Engineer: What stands out on this target is an aspartate in a loop, an acidic spot that one arginine of the binder already sits against. The target is an acyl carrier protein from Cohaesibacter, and the binder is an antibody Fv.

Target sequence: MTELNDISLEALIRWMKLHLATVLGEPVEQIATDACLSDFDLDSIDAVTMAFEMEERFGIPVNPETFMEGDLQIGQIAATISQG
Starting design, heavy and light chains: VH: DVQLQESGPSLVKPSQTLSLTCSVTGDSITAGRWSWIRKFPGNRLEYMGYVDYRGKTSYNPSLKSRISITRDTSKNQYYLDLNSVTTEDTATYYCANGNLDYWGQGTLVTVSA VL: DIVLTQSPATLSVTPGNSVSLSCRASQSVSFSLHWYQQKSHESPRLLIKYAIFRESGIPSRFRGRGRGTRFRLSINSVETEDFGMYFCQQNRGDPYTFGGGTKLEIK

Here is the predicted structure of the unmutated complex.
Amino acid sequence: MTELNDISLEALIRWMKLHLATVLGEPVEQIATDACLSDFDLDSIDAVTMAFEMEERFGIPVNPETFMEGDLQIGQIAATISQG
Amino acid sequence: DVQLQESGPSLVKPSQTLSLTCSVTGDSITAGRWSWIRKFPGNRLEYMGYVDYRGKTSYNPSLKSRISITRDTSKNQYYLDLNSVTTEDTATYYCANGNLDYWGQGTLVTVSA
Amino acid sequence: DIVLTQSPATLSVTPGNSVSLSCRASQSVSFSLHWYQQKSHESPRLLIKYAIFRESGIPSRFRGRGRGTRFRLSINSVETEDFGMYFCQQNRGDPYTFGGGTKLEIK
């Protein structure tokens, strides 16, 4: 199993918060780690864009459907992605 | 540097309402979820519920008819009301943030006649 | 409710030896399983979040592993300050639940 020690859980969470804040036009302080993505009313284009940009930024595969499961929190998504 | 502190009575009579306050400093309760947890004698922990940044709540079904969690964002405080208490509600009550990485010191509440 | 079953209930160990604590979930919680330490008269302290990530300030002798329904917390070379209660906690399903705990005590 490839270790992802170079990809910090904290870096993934920070990136997700900043990306969502930008997409939503909200202050980043409004985007909590325990917030569910369903709270943000993202469309499918937003989800695909987020997955693509995260994959480019961190060099890891990201399935856009991961962002469309509305009961997952930001921290849970980041933990899942960080562990492959 | 988030800090949470519980306050309220340490003794409540059966059938009364247990009311506690959590005072939060170092973070705003206008983001995230804000929780109440209790620990019974014998070291059993029970998650009671939360209030979130929108003012929406989620309660443990075991407490749903008796529990109310509210907040006052102007005071950066949130509250627990547990109605119709019995001796089985004797526990140490904790407030904590939504990720449960910051906890208050806990307050023992005894329900006794 | 998702039931978390911790074993053993009590674990007696001589300082310097290593131990492993178990937490089993009644259904998958993916990586949403967290470990807490609680010493007498203290609040719970987060040790490991999301199964494997040590919280800031937690010594490297604490290591978490697992996913889904089976999780373990290892403590290599137990120190005297490590004695106390250990709880697992899940936040994948509502309500959040805790395991029944493992008491780590001196042998």

Engineer: Which aspartate is it, and what surrounds it?

Analyst: It is target Asp34. Binder residues carry H: or L: for their chain, and every chain is numbered sequentially. H:Arg33 in CDR-H1 lies against Asp34 and hydrogen-bonds to it through its backbone, while H:Arg54 in CDR-H2 forms a salt bridge with target Asp39. The light chain covers a helix, with L:Tyr50, L:Ile52 and L:Phe53 of CDR-L2 around target Leu9, Gln76, Ala79 and Gln83. Structures and outcomes alike are computed by a structural model, so they are likely but unverified.

Engineer: Trial 1 joins H:A31G + L:N91T, in CDR-H1 and CDR-L3. Better binder, worse binder, or equivalent?

Analyst: A much worse binder, by prediction, so the starting design stays the running best. H:Ala31 only grazes target Glu29 and Ala32, whereas L:Asn91 gives a backbone hydrogen bond to target Gln76. The model settles on no reliable placement for the pair, and the trial cannot say which substitution does the harm.

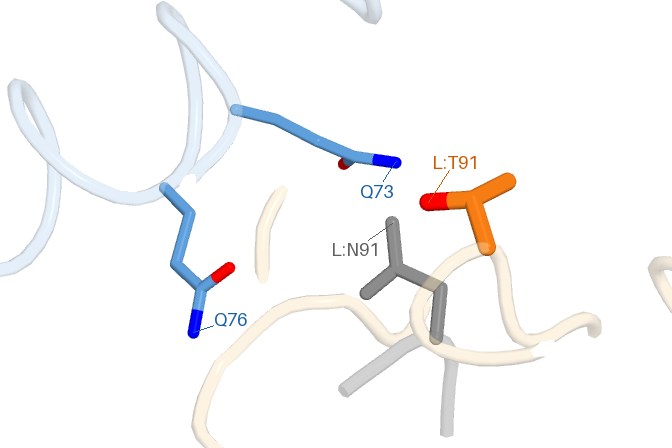
Close-up of L:N91T near target Gln73 and Gln76, with the old side chain gray, the new one orange and the target's residues blue. Only one of the repeated predictions is pictured each time, with dashes for its possible hydrogen bonds; the text goes by what most predictions agree on, which may be fewer bonds.

Engineer: Trial 2 is H:R33G, which removes the side chain beside target Asp34. Does it hurt or help binding?

Analyst: It hurts badly, according to the model, and the running best is unchanged. Arg33 lies against Asp34 and also bonds to it through its backbone. Glycine has no side chain and no charge to offer an acidic residue, which probably explains the loss. Its own placement is not predicted reliably.

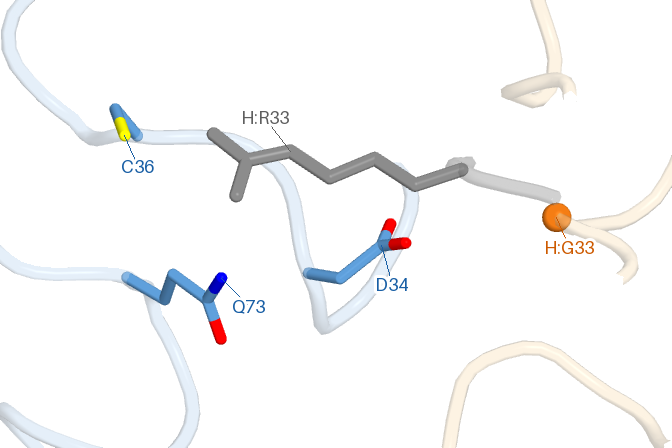
Close-up of H:R33G with target Asp34, Cys36 and Gln73.

Engineer: Trial 3 is L:F53Y + L:Y96Q, in CDR-L2 and CDR-L3. Does the variant enhance binding to the target?

Analyst: No, it is predicted to reduce binding severely, and the running best stands. L:Phe53 rests on target Leu9 and Gln83, and L:Tyr96 hydrogen-bonds to target Gln73. No dependable placement emerges for either replacement, so the blame cannot be divided.

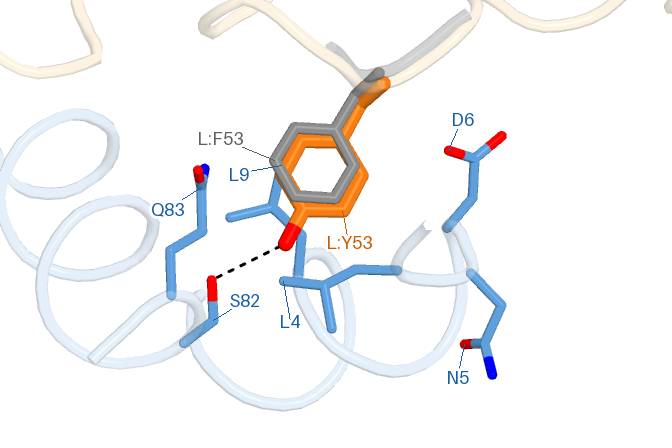
Close-up of L:F53Y with target Leu4, Asn5, Asp6, Leu9, Ser82 and Gln83.

Engineer: Trial 4 is L:R92Y alone, in CDR-L3. Better, worse, or equivalent?

Analyst: A worse binder, the model predicts, so the starting design remains the running best. Arg92 has a salt bridge with target Asp71 and covers target Leu72. Tyr92 has only a light touch on target Gln76. Losing the positive charge opposite an aspartate is the likely reason.

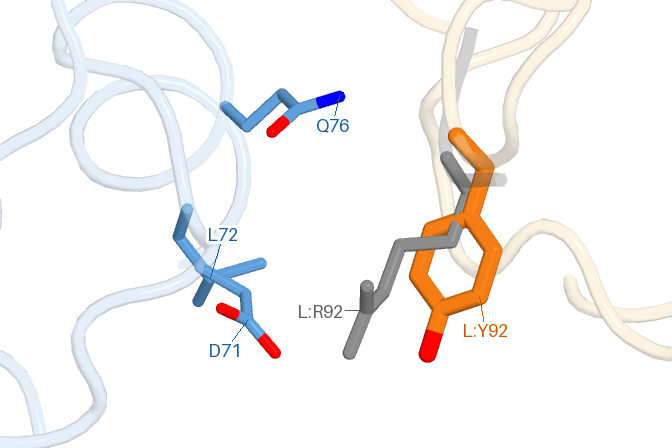
Close-up of L:R92Y with target Asp71, Leu72 and Gln76.

Engineer: Trial 5 keeps that change and adds one in CDR-L2: L:Y50N + L:R92Y. Does the pair hurt or help?

Analyst: It hurts, with a large predicted loss, and the running best holds. L:Tyr50 spreads over target Leu9, Gly75, Gln76 and Ala79. L:R92Y alone costs less than this pair, so Y50N probably adds harm: asparagine is smaller and lacks the aromatic ring. The placement of the pair is uncertain.

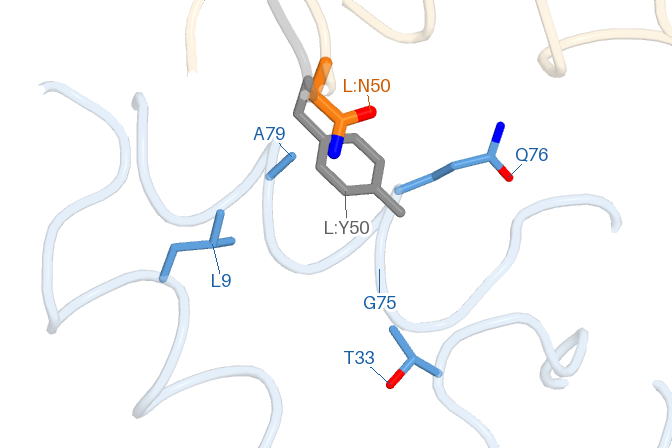
Close-up of L:Y50N with target Leu9, Thr33, Gly75, Gln76 and Ala79.

Engineer: Trial 6 is H:N99L + L:F53I, in CDR-H3 and CDR-L2. Does it enhance binding?

Analyst: Yes, it is predicted to enhance binding, and both substitutions carry forward in a new running best. H:Asn99 just brushes target Thr33 and Asp34, while Leu99 sits firmly against both. L:Ile53 keeps target Leu9 but loses Gln83. The contacts point to Leu99 as the likelier source of the gain, though the pair does not isolate it.

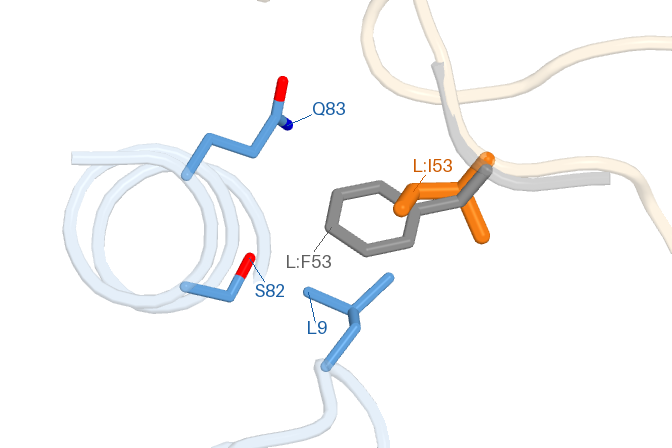
Close-up of L:F53I with target Leu9, Ser82 and Gln83.

Engineer: Trial 7 returns to L:R92Y, now on the new running best. Better, worse, or equivalent?

Analyst: Equivalent, as far as the model can tell, so Arg92 stays. Arg92 again gives up its salt bridge with target Asp71, and Tyr92 has slight contact with target Leu72 and Gln76. The same substitution is predicted to cost something in the starting design, and the contacts do not explain why it costs nothing here.

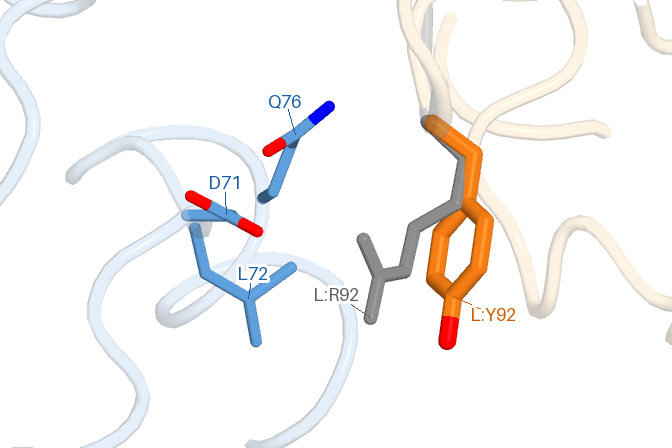
Close-up of L:R92Y in the new running best, with target Asp71, Leu72 and Gln76.

Engineer: Trial 8 is L:I53Y, changing CDR-L2 again. Does it hurt or help?

Analyst: It helps, the model predicts, and Tyr53 joins the running best. Ile53 touches only target Leu9. Tyr53 covers Leu9 and Gln83 and adds a hydrogen bond to target Ser82. A side chain that is both aromatic and polar seems to suit this mixed patch. Since Tyr53 does well here, L:Y96Q becomes the stronger suspect in trial 3, although the two backgrounds differ.

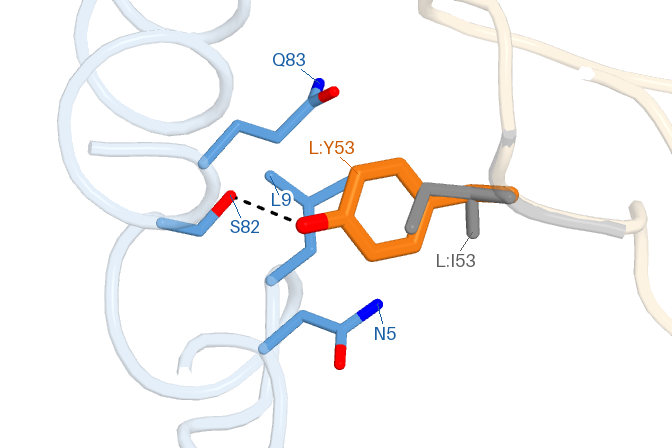
Close-up of L:I53Y with target Asn5, Leu9, Ser82 and Gln83.

Engineer: Trial 9 is H:L99R + L:R92Y, which puts a positive charge in CDR-H3 near target Asp34. Does it enhance binding?

Analyst: No, a large reduction is predicted, and the running best is kept. Leu99 rests on target Thr33 and Asp34, and L:Arg92 lies on target Leu72. L:R92Y alone is neutral in the previous running best, so suspicion falls on Arg99. Charge alone would lead one to expect attraction to Asp34, and with no reliable placement the contacts do not explain the loss.

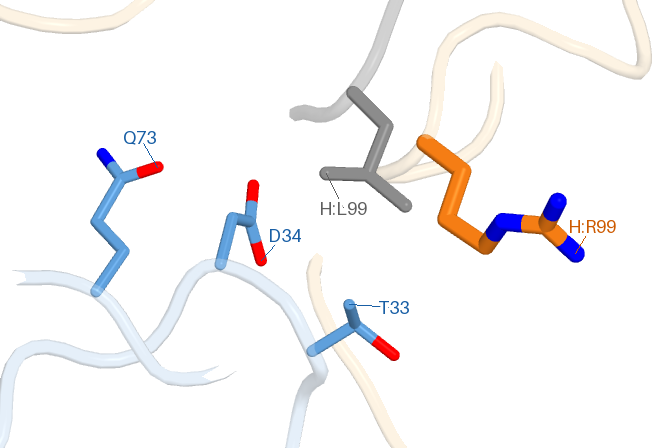
Close-up of H:L99R with target Thr33, Asp34 and Gln73.

Engineer: Trial 10 is L:F31I in CDR-L1. Better, worse, or equivalent?

Analyst: A better binder, by prediction, and Ile31 enters the running best. Phe31 sits on target Thr80 and Gln83; Ile31 sits on Ala79 and Gln83. A smaller greasy side chain may suit the small alanine better.

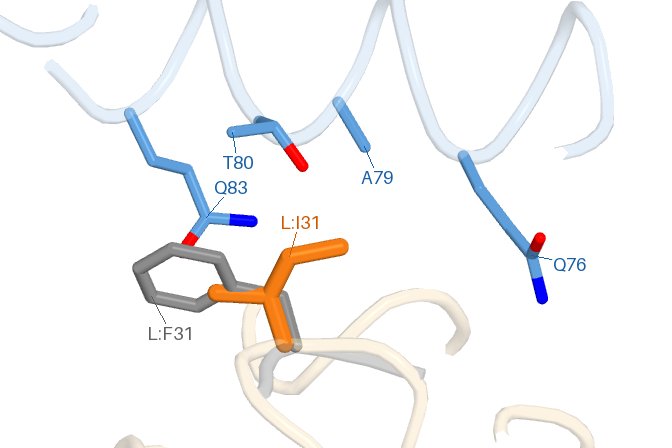
Close-up of L:F31I with target Gln76, Ala79, Thr80 and Gln83.

Engineer: Trial 11 is H:R33Y, an aromatic residue in place of the CDR-H1 arginine. Does it hurt or help?

Analyst: It hurts, and the predicted loss is large, so Arg33 remains in the running best. Tyrosine has bulk but no positive charge to set against target Asp34. With the glycine result, this suggests that size alone does not replace arginine. The model is unsure where Tyr33 goes.

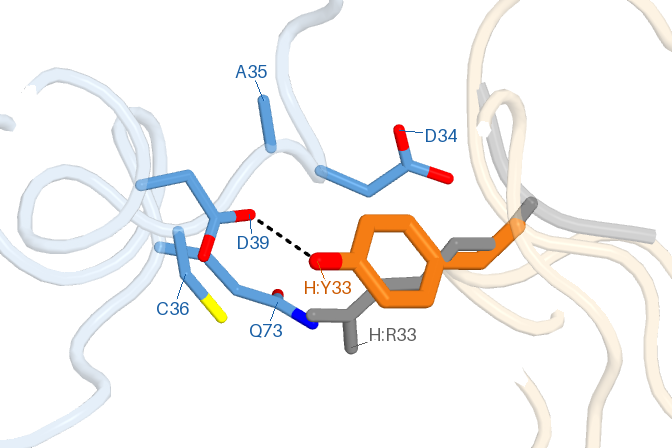
Close-up of H:R33Y with target Asp34, Ala35, Cys36, Asp39 and Gln73.

Engineer: Trial 12 is H:G32Y + L:N91T, in CDR-H1 and CDR-L3. Does it enhance binding?

Analyst: No, binding is predicted to fall sharply, and the running best does not move. H:Gly32 makes slight contact with target Ala32 and Asp34. L:Asn91 now hydrogen-bonds to target Gln76 through its side chain as well as its backbone. Neither new residue is placed with confidence. L:N91T appears in two heavy losses, but each time with a partner, so its own effect stays open.

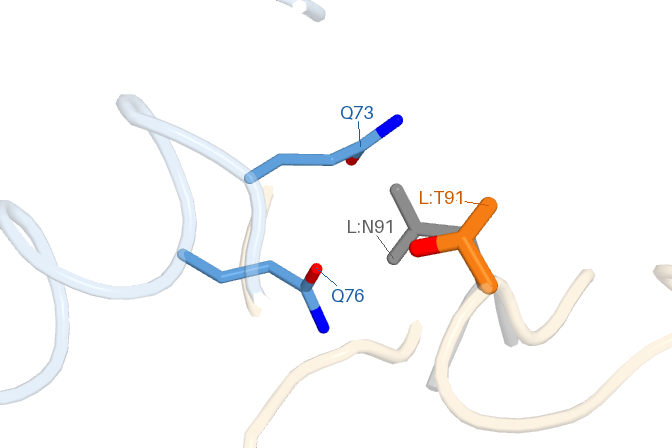
Close-up of L:N91T in the current running best, with target Gln73 and Gln76.

Engineer: Trial 13 is H:L99G + L:R92I, in the two CDR3 loops. Better, worse, or equivalent?

Analyst: A far worse binder in the prediction, leaving the running best as it is. The pair removes Leu99 from target Thr33 and Asp34, and the charge that L:Arg92 sets against target Asp71. Either loss could matter, and the trial does not separate them.

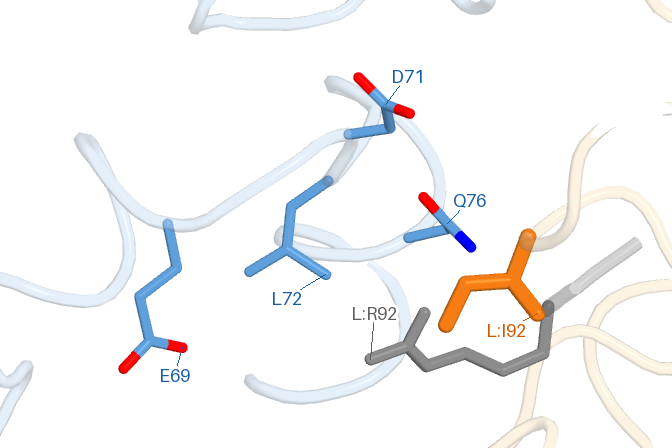
Close-up of L:R92I with target Glu69, Asp71, Leu72 and Gln76.

Engineer: Trial 14 is H:R54K in CDR-H2, one positive residue for another. Does it hurt or help?

Analyst: Neither, the model predicts, so the running best keeps Arg54. Arginine covers target Asp39 and forms a salt bridge with it, while the lysine side chain hydrogen-bonds to the backbone of Asp39. The retained positive charge near an aspartate probably explains the tolerance.

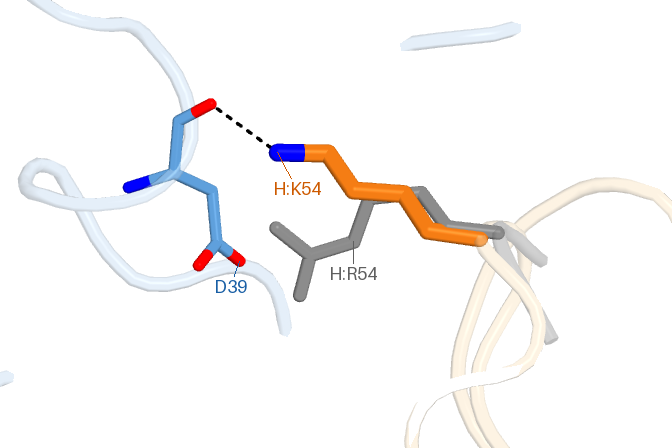
Close-up of H:R54K with target Asp39.

Engineer: Trial 15 is L:Y53A + L:N91K, in CDR-L2 and CDR-L3. Does it enhance binding?

Analyst: No, it is predicted to weaken binding greatly, and the running best stays. Alanine is too small to replace all that Tyr53 does at target Leu9, Ser82 and Gln83, and L:N91K disturbs a residue with two kinds of hydrogen bond to target Gln76. The shares of blame are unknown.

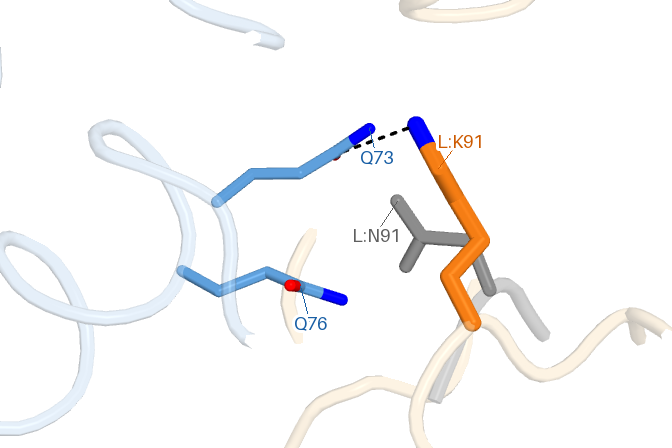
Close-up of L:N91K with target Gln73 and Gln76.

Engineer: Trial 16 is L:S30G, at the edge of CDR-L1. Better, worse, or equivalent?

Analyst: Equivalent, by prediction, with no change to the running best. Ser30 has only a faint contact with target Thr80, and Gly30 has no steady one. The neighbouring L:Ile31 picks up Thr80, which may offset the little that is lost.

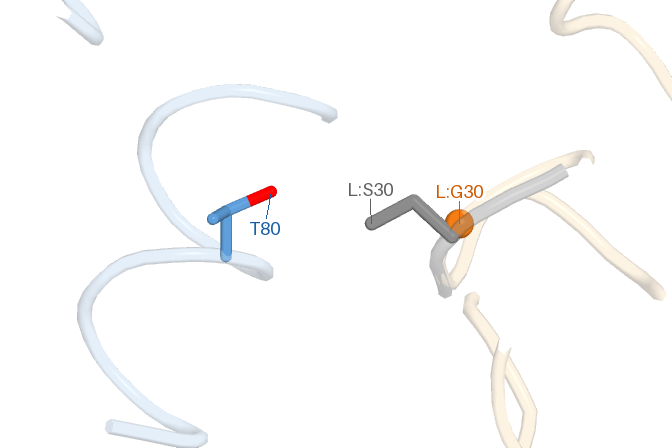
Close-up of L:S30G with target Thr80.

Engineer: Trial 17 is H:L99D, an acid in CDR-H3. Does it hurt or help?

Analyst: It hurts, the model predicts, and Leu99 stays in the running best. Asp99 still touches target Thr33, but its negative charge lies close to that of target Asp34. Repulsion between like charges is the probable reason.

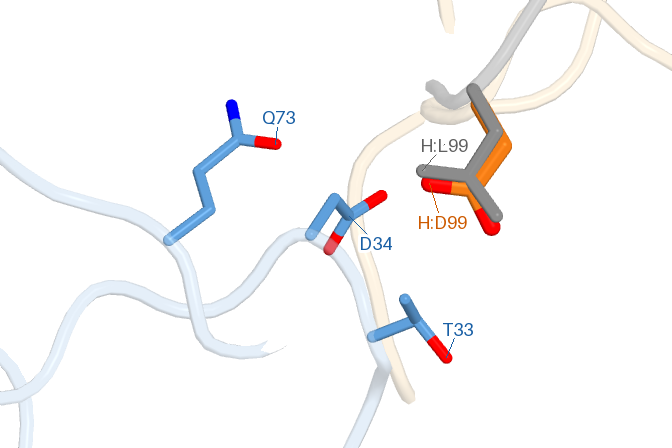
Close-up of H:L99D with target Thr33, Asp34 and Gln73.

Engineer: Which design is the overall best, then?

Analyst: It is the running best from trial 10, predicted to bind far better than the start. It carries H:N99L, L:F31I and, relative to the start, L:F53Y.

Final design, heavy and light chains: VH: DVQLQESGPSLVKPSQTLSLTCSVTGDSITAGRWSWIRKFPGNRLEYMGYVDYRGKTSYNPSLKSRISITRDTSKNQYYLDLNSVTTEDTATYYCANGLLDYWGQGTLVTVSA VL: DIVLTQSPATLSVTPGNSVSLSCRASQSVSISLHWYQQKSHESPRLLIKYAIYRESGIPSRFRGRGRGTRFRLSINSVETEDFGMYFCQQNRGDPYTFGGGTKLEIK

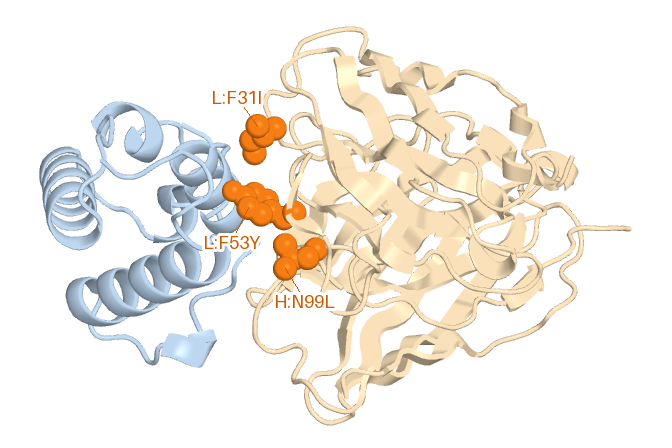
The whole final complex, with the target pale blue, the binder pale orange, and the side chains that differ from the start shown as orange spheres.

Engineer: What does this target want from a binder?

Analyst: The predictions favor positive charge against its acidic loops. H:33 wants arginine beside target Asp34, since glycine and tyrosine each fail badly alone. H:54 accepts arginine or lysine at target Asp39. At L:92, arginine is the safe choice opposite target Asp71, although the cost of tyrosine depends on the background.

Engineer: And the less charged positions?

Analyst: H:99 favors leucine against target Thr33 and Asp34. Aspartate is worse there, and arginine and glycine appear only in losing pairs. On the helix, L:53 favors tyrosine over isoleucine, for target Leu9, Ser82 and Gln83, and L:31 favors isoleucine over phenylalanine. L:Tyr50 is best kept as a broad aromatic cover. Keeping L:Asn91 and L:Tyr96, for their hydrogen bonds to target Gln76 and Gln73, is prudent but unproven, because their replacements are never tried alone. L:30 looks tolerant.

Engineer: What should a designer avoid?

Analyst: The predictions argue against negative charge near target Asp34, against losing the arginine at H:33, and against trimming the large side chains that cover the helix, though that last point rests on paired substitutions.